# Nanobody mutations at the surface of a FeoA-like protein

The nanobody covered a surface made of a helical patch, adjoining strands and nearby loops on its target, a ferrous iron transporter FeoA-like domain-containing protein from Lactobacillales. CDR3 lay against the helical patch, while CDR2 rested mainly on the strands. All structures and binding outcomes described here came from computation, not experiment.

Target sequence: MKLLELKLKEEAVIKKVAHPDEQMNQRLLDLGFYAGGRVKMVLISPKKDPKAYEVRGTVIAIRNDDAKYIEVEVEE

Starting nanobody (VHH): DVQLVESGGGLVQAGGSLRLSCAASGFTFSDYDMYWGRQAPGKGREWVSGILEVVKYRYYASSVKGRFTISRDNAKNTLYLQMNNLKPEDTALYYCATNGFSFFGSIPGGIYWGQGTQVTVSS

Folding the sequences together gives this model.
């Protein structure tokens, strides 16, 4: 599933980050969005874009247009 | 050119307070989420606090929650961190940062960091 498809307070493990813009892809990696990393949906803006995620000790707001390139898997 | 310049650090006794400032230039400050990070001697860099503009959210690391307050003044292009009840373990080089994201676009490059301002808390 894609990162933006997480429900509020849902946690997941990142499986793949493949943004078509190389600079954006590197920025996501530097922020903690990498395969095996953990992520949690913590905020949904009123218009449902952007959404905010807890990752690697901070909270990052990401537009849906960028979050769609991040694949995640929800763990039980 | 994105530029972030921190100030307001210093030596303070435990229990004291400091207010850090970060002057920002080279981008539309009000459009971007801003953060404070720190690095203690011999340790990795850690995030301290963030102020997320579009989602209107303030984040604090558990170690500083209730003691530190992040704020910003968009008219002055300045980010602040009010640090109260300081402890020796708060001793670190404090950096402001932006991740380069806004809802309206992104500035090129990676994460932007300032040079840092030293905070030293004595017992």
């Amino acid at each position: 599933m894609k990162l933006l498809e997480l429900k509020l307070k849902e946690e997941a493990v990142i499986k793949k980050v493949a943004h078509p813009d190389e600079q954006m892809n590197q920025r996501l990696l530097d922020l903690g969005f990498y395969a095996g990393g953990r992520v949690k949906m913590v905020l949904i803006s009123p218009k449902k874009d952007p959404k905010a995620y807890e990752v690697r000790g901070t909270v990052i707001a990401i537009r849906n247009d960028d979050a769609k390139y991040i694949e995640v898997e929800v763990e039980e | 050119d994105v530029q972030l310049v921190e100030s307001g650090g210093g030596l303070v006794q435990a229990g004291g307070s400091l207010r850090l400032s970060c002057a920002a230039s080279g981008f539309t400050f009000s459009d971007y989420d801003m953060y404070w990070g720190r690095q203690a001697p011999g340790k990795g860099r850690e995030w301290v606090s963030g102020i997320l503009e579009v989602v209107k959210y303030r984040y604090y690391a558990s170690s500083v929650k209730g003691r530190f307050t992040i704020s910003r003044d968009n008219a002055k292009n300045t980010l602040y961190l009010q640090m109260n009840n300081l402890k020796p373990e708060d001793t670190a080089l404090y950096y402001c940062a932006t991740n380069g994201f806004s809802f309206f676009g992104s500035i090129p490059g990676g994460i932007y960091w300032g040079q840092g301002t030293q905070v030293t808390v004595s017992s």

Residues are numbered sequentially along each chain, not by an antibody scheme. Each variant was made from the running best, initially the starting nanobody.

## 1. D33E and Y35L

In CDR1, D33 grazed target A61, while Y35 hydrogen-bonded to the target's V59 backbone and rested against I60. The D33E/Y35L variant's predicted affinity fell sharply. No reliable bound structure emerged. Leucine cannot supply tyrosine's hydroxyl bond, a plausible cause, but the two mutations were not separated.

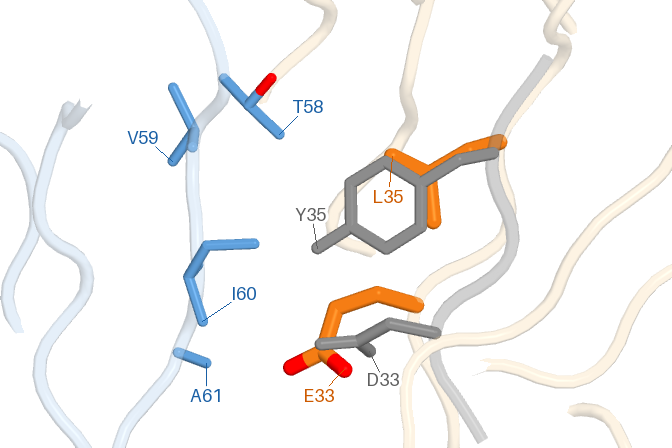
Y35L and D33E near target T58, V59, I60 and A61, with old side chains gray, new ones orange and target residues blue. In every panel, a dashed line is a polar contact in that particular model; the text counts only contacts that most of the models share.

## 2. F101D

F101 in CDR3 nestled among target M24, R27, L28, L31 and I60. Benchmarked against the running best, the F101D variant ranked far lower for predicted binding. It could not be placed confidently on the target, probably because burying a charge in this largely nonpolar patch is costly.

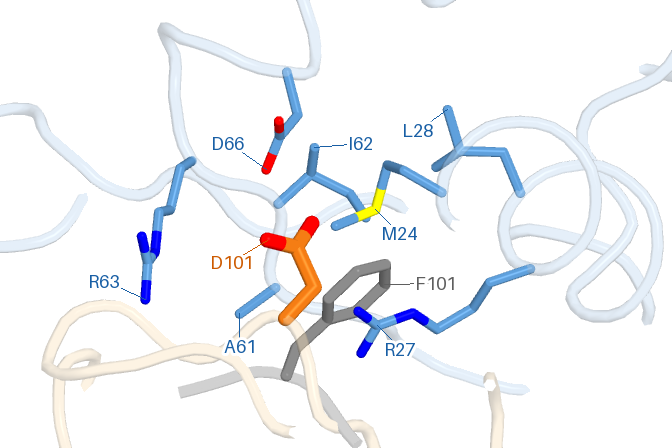
F101D with target residues including M24, R27 and L28.

## 3. G109E

The backbone of G109 in CDR3 hydrogen-bonded to target R27. Carrying G109E, the nanobody was predicted to be a weaker binder than the running best. Despite its opposite charge, glutamate only brushed R27. The backbone bond disappeared, as did binder F101's contact with target L28, suggesting that the loop's shape depended on glycine.

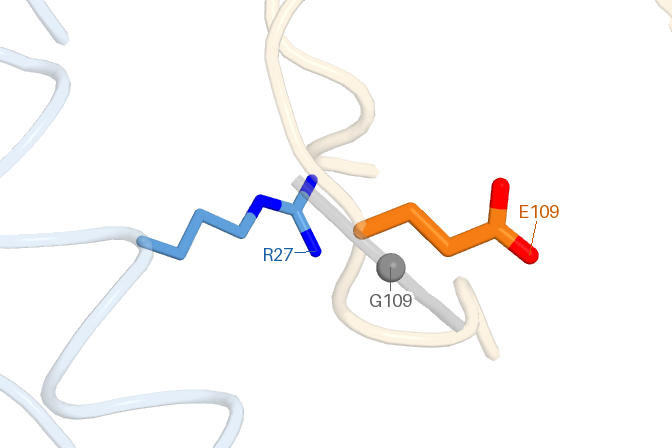
G109E beside target R27.

## 4. G100L and G109K

Both CDR3 glycines made backbone hydrogen bonds to target R27. The G100L/G109K variant's computed affinity dropped steeply, and its placement on the target was uncertain. Added bulk may have distorted the loop, or lysine may have repelled the arginine.

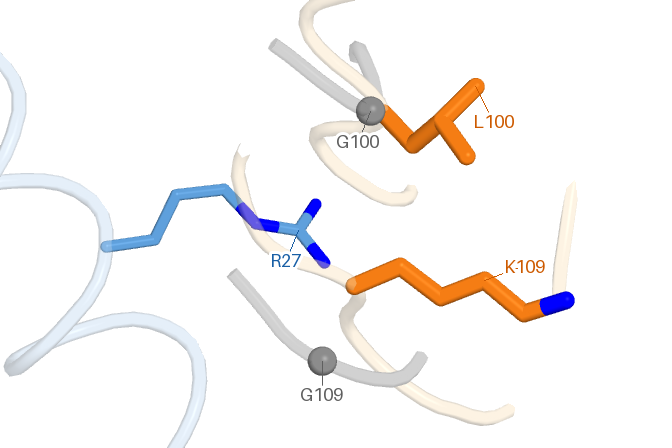
G109K and G100L near target R27, with the variant laid onto the earlier design's pose.

## 5. I111L

I111 in CDR3 lay against D30 and L31 of the target's helix. Against the running best, the I111L variant ranked lower for modelled binding. Leucine kept L31 but lost D30, and binder V55 lost target L43. Isoleucine's branching nearer the backbone may have fitted the helix better.

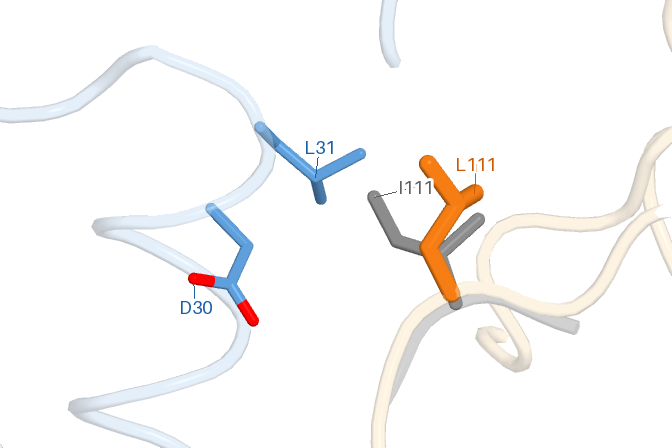
I111L beside target D30 and L31.

## 6. Y59F and I107L

Y59 in CDR2 touched target G57, T58 and V59 and hydrogen-bonded to the G57 backbone. I107 in CDR3 bonded through its backbone to target R27. With Y59F and I107L, the nanobody was expected to bind more strongly, and both mutations were carried forward.

F59 retained only T58 and V59, L107 kept the backbone bond, and binder G100 lost its own bond to R27. These contacts did not explain the gain, and neither mutation could be credited alone.

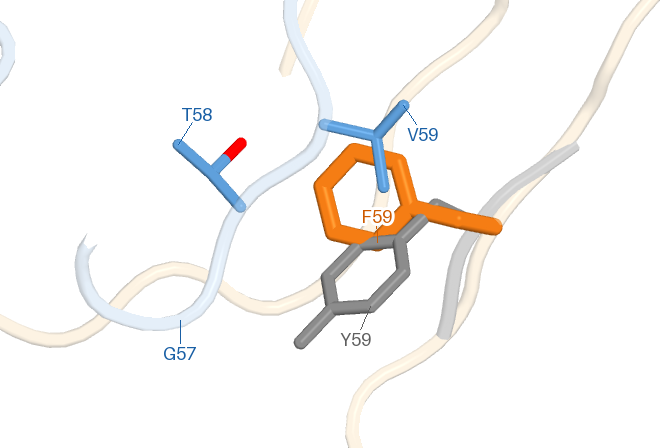
Y59F beside target G57, T58 and V59.

## 7. V54Q

V54 in CDR2 leaned on target P50. The V54Q variant's predicted affinity was about the same, and the running best was retained. Glutamine found no steady partner, while binder F103 gained a backbone hydrogen bond to target R63. Either the P50 contact mattered little or the changes offset each other.

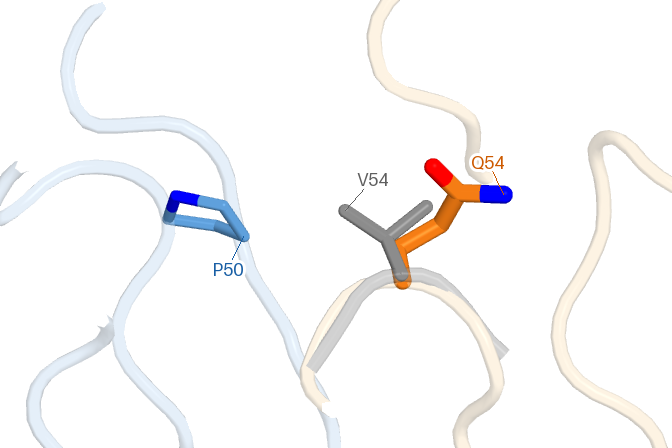
V54Q beside target P50.

## 8. Y35K and G110N

Y35 in CDR1 bonded to the target's V59 backbone, and G110 in CDR3 skimmed target R27. Compared with the running best, the Y35K/G110N variant ranked far lower for computed binding.

Yet K35 kept the V59 hydrogen bond and added one to target T58, while N110 bonded to target D30. The cost of replacing an aromatic ring with a charge, or of restricting the glycine's loop, may have outweighed these bonds.

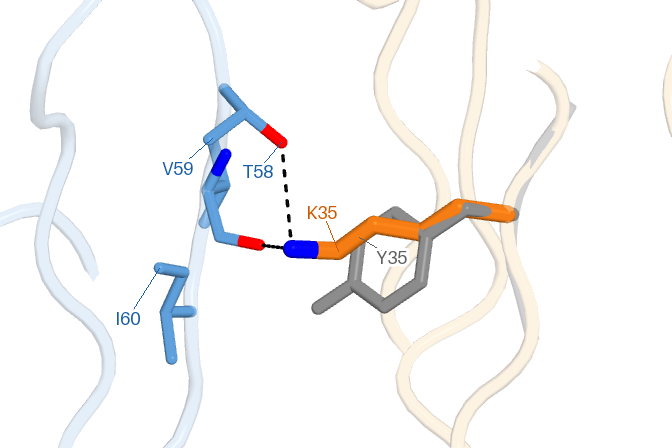
Y35K beside target T58, V59 and I60.

## 9. Y57F and G100S

Y57 in CDR2 covered target L43 and V59, while G100 in CDR3 now only grazed target R27. Carrying Y57F and G100S, the nanobody was modelled as a much weaker binder.

F57 kept both contacts, but S100 had no steady partner, and neighbouring N99 lost its hold on target R27 and L31. Binder V55 also shifted from target A61 to S45. The pattern suggested a disturbed CDR3, without isolating the cause.

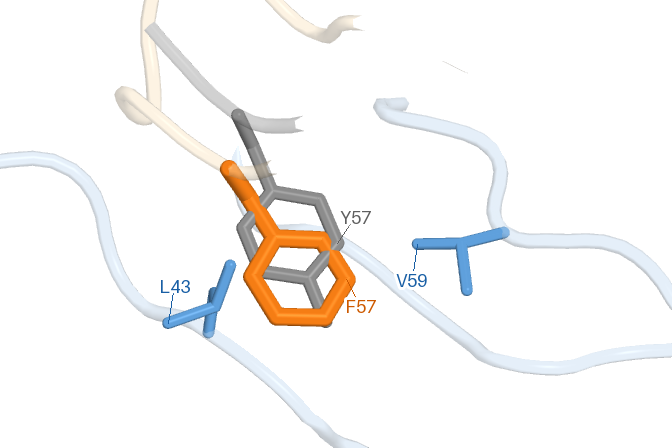
Y57F beside target L43 and V59.

## 10. I111L

With Y59F and I107L in place, binder I111 still touched target D30 and L31. The I111L variant's predicted affinity decreased on this background too. Leucine again kept only L31, supporting the inference that shape mattered here as well as hydrophobicity.

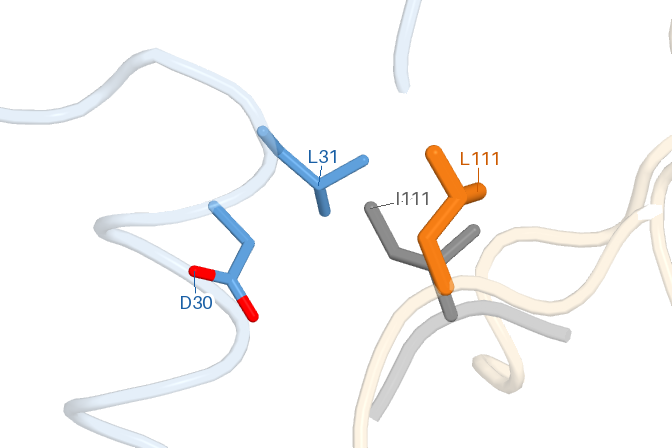
I111L with target D30 and L31.

## 11. F101L

F101 in CDR3 contacted target M24, R27, L31 and I60. Benchmarked against the running best, the F101L variant ranked higher for predicted binding and replaced it.

Leucine kept only M24 and R27, and binder F103 gained a backbone hydrogen bond to target R63. That bond had also appeared with V54Q without a net gain, so it was an incomplete explanation. Unlike aspartate, leucine kept the site nonpolar, and its smaller size may have let the loop settle more easily.

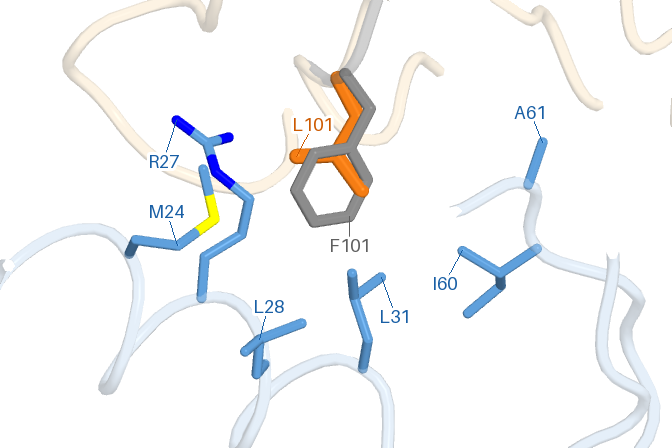
F101L among target M24, R27, L28, L31, I60 and A61.

## 12. I111Q

Binder I111 continued to rest on target D30 and L31. Carrying I111Q, the nanobody was expected to bind more weakly than the running best. Glutamine held only L31, binder N99 lost its backbone bond to target R27, and binder V55 lost target A61. A flexible polar side chain apparently supported this region less well.

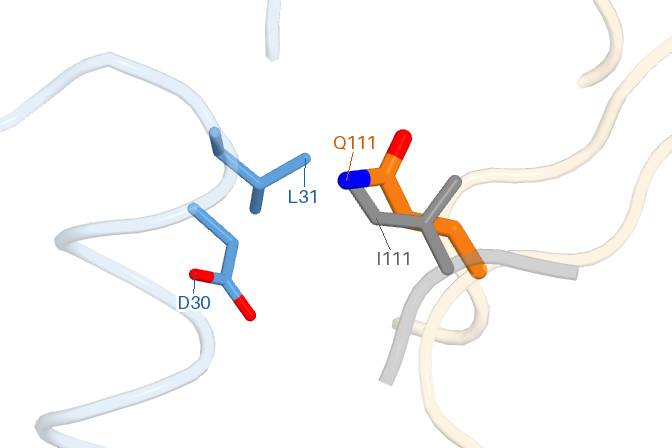
I111Q beside target D30 and L31.

## 13. I111D

I111D placed an acid at the same CDR3 position, where isoleucine met target D30 and L31. The variant's computed affinity decreased greatly. Aspartate made no lasting contact, and binder N99 also lost L31. Repulsion from D30 and the loss of nonpolar surface against L31 were likely reasons.

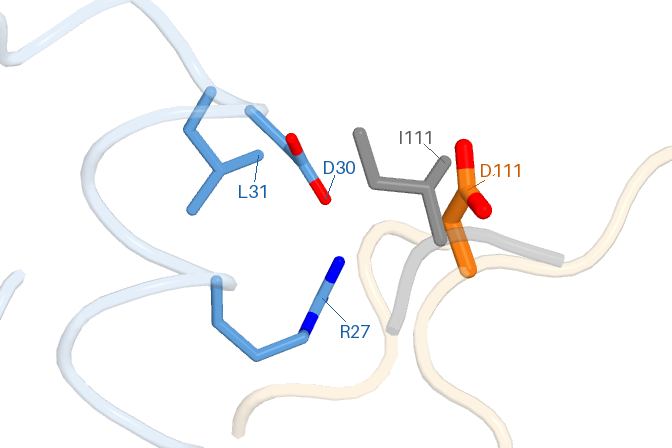
I111D near target R27, D30 and L31.

## 14. G100H and I111D

In CDR3, G100 lightly touched target R27, and I111 sat against target D30 and L31. Set against the running best, the G100H/I111D variant ranked far lower for modelled binding.

Neither new side chain held a steady contact. Binder N99 lost target R27 and L31, and binder F103 lost its bond to target R63, although binder Y57 gained target V42. Because I111D alone had caused a large drop, histidine's share was unclear.

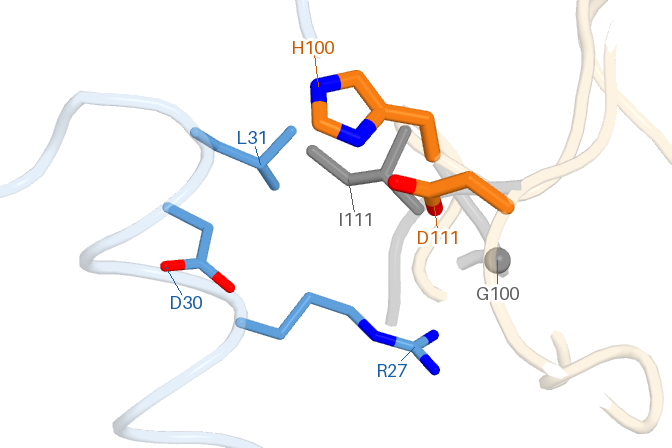
I111D and G100H near target R27, D30 and L31.

## 15. Y57F

Y57 in CDR2, lying on target L43 and V59, was now mutated alone. Carrying Y57F, the nanobody was predicted to bind much like the running best, which stayed unchanged. Both contacts survived, so the hydroxyl seemed dispensable. This pointed to G100S as the likelier cause in variant 9, although the backgrounds differed.

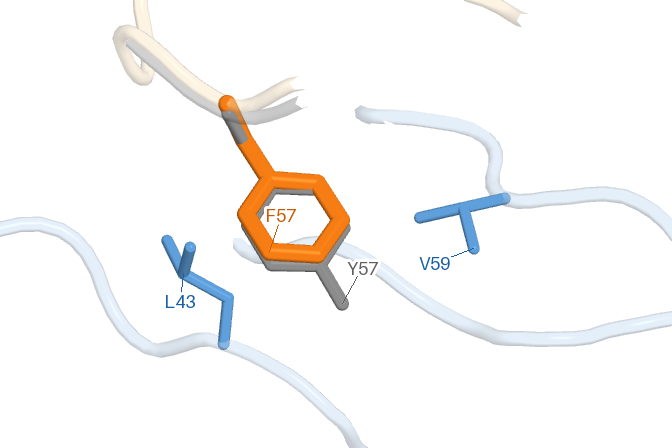
Y57F with target L43 and V59.

## 16. N99M

N99 in CDR3 touched target L31 and made a backbone hydrogen bond to target R27. The N99M variant's modelled affinity was roughly maintained, and the mutation was not kept. Methionine preserved both interactions and also reached target I60, an addition that apparently brought little net benefit.

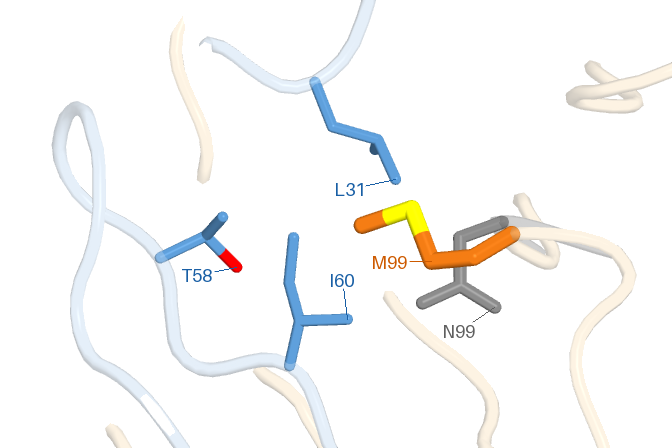
N99M near target L31, T58 and I60.

## 17. V55F

V55 in CDR2 contacted target L43, P50 and A61. Benchmarked against the running best, the V55F variant ranked higher for predicted binding and was adopted.

Phenylalanine kept those partners and added target I44, S45, K51 and A52, while binder L52 lost target I60 and A61. The larger ring probably filled space between the strands and loops that valine could not reach.

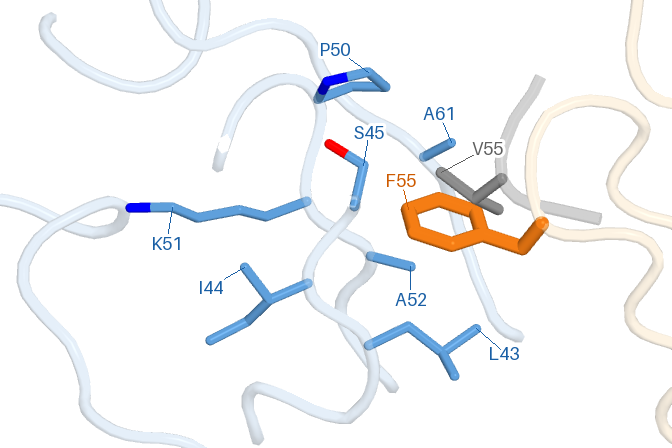
V55F among target L43, I44, S45, P50, K51, A52 and A61.

## The final design and what the target favors

The overall best design carried V55F, Y59F, F101L and I107L. It ranked far above the start for predicted binding, with a confidently modelled interface.

Final sequence: DVQLVESGGGLVQAGGSLRLSCAASGFTFSDYDMYWGRQAPGKGREWVSGILEVFKYRFYASSVKGRFTISRDNAKNTLYLQMNNLKPEDTALYYCATNGLSFFGSLPGGIYWGQGTQVTVSS

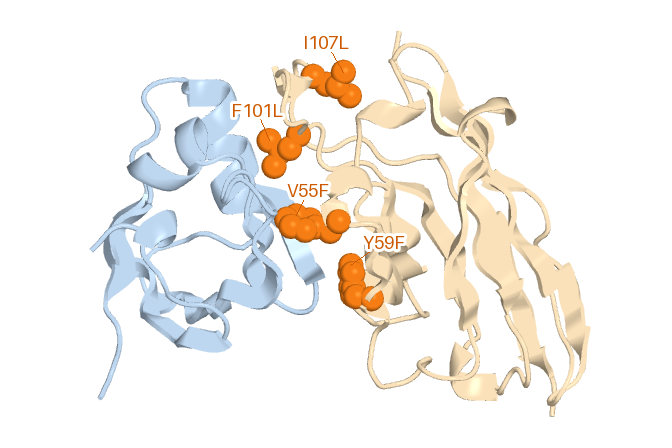
The whole final complex, with the target pale blue, the binder pale orange and the V55F, Y59F, F101L and I107L side chains as orange spheres.

Along the target's strands, the predictions favored aromatic side chains in CDR2: phenylalanine at 55, spanning target L43, P50 and A61, and rings at 57 and 59 that did not appear to need hydroxyls. They also favored keeping binder Y35 against the target's V59 backbone, although it was only replaced alongside other mutations. Binder W47, L52 and F103 contributed contacts but were never varied.

At the helix, the predictions favored leucine at binder position 101, isoleucine at 111, and a CDR3 backbone able to hydrogen-bond to target R27 through positions 99 and 107. They disfavored acids at 101, 109 and 111, and even leucine or glutamine at 111. Every variant that replaced binder G100, G109 or G110 ranked lower, so keeping these glycines looked safest, though only G109 was tested alone.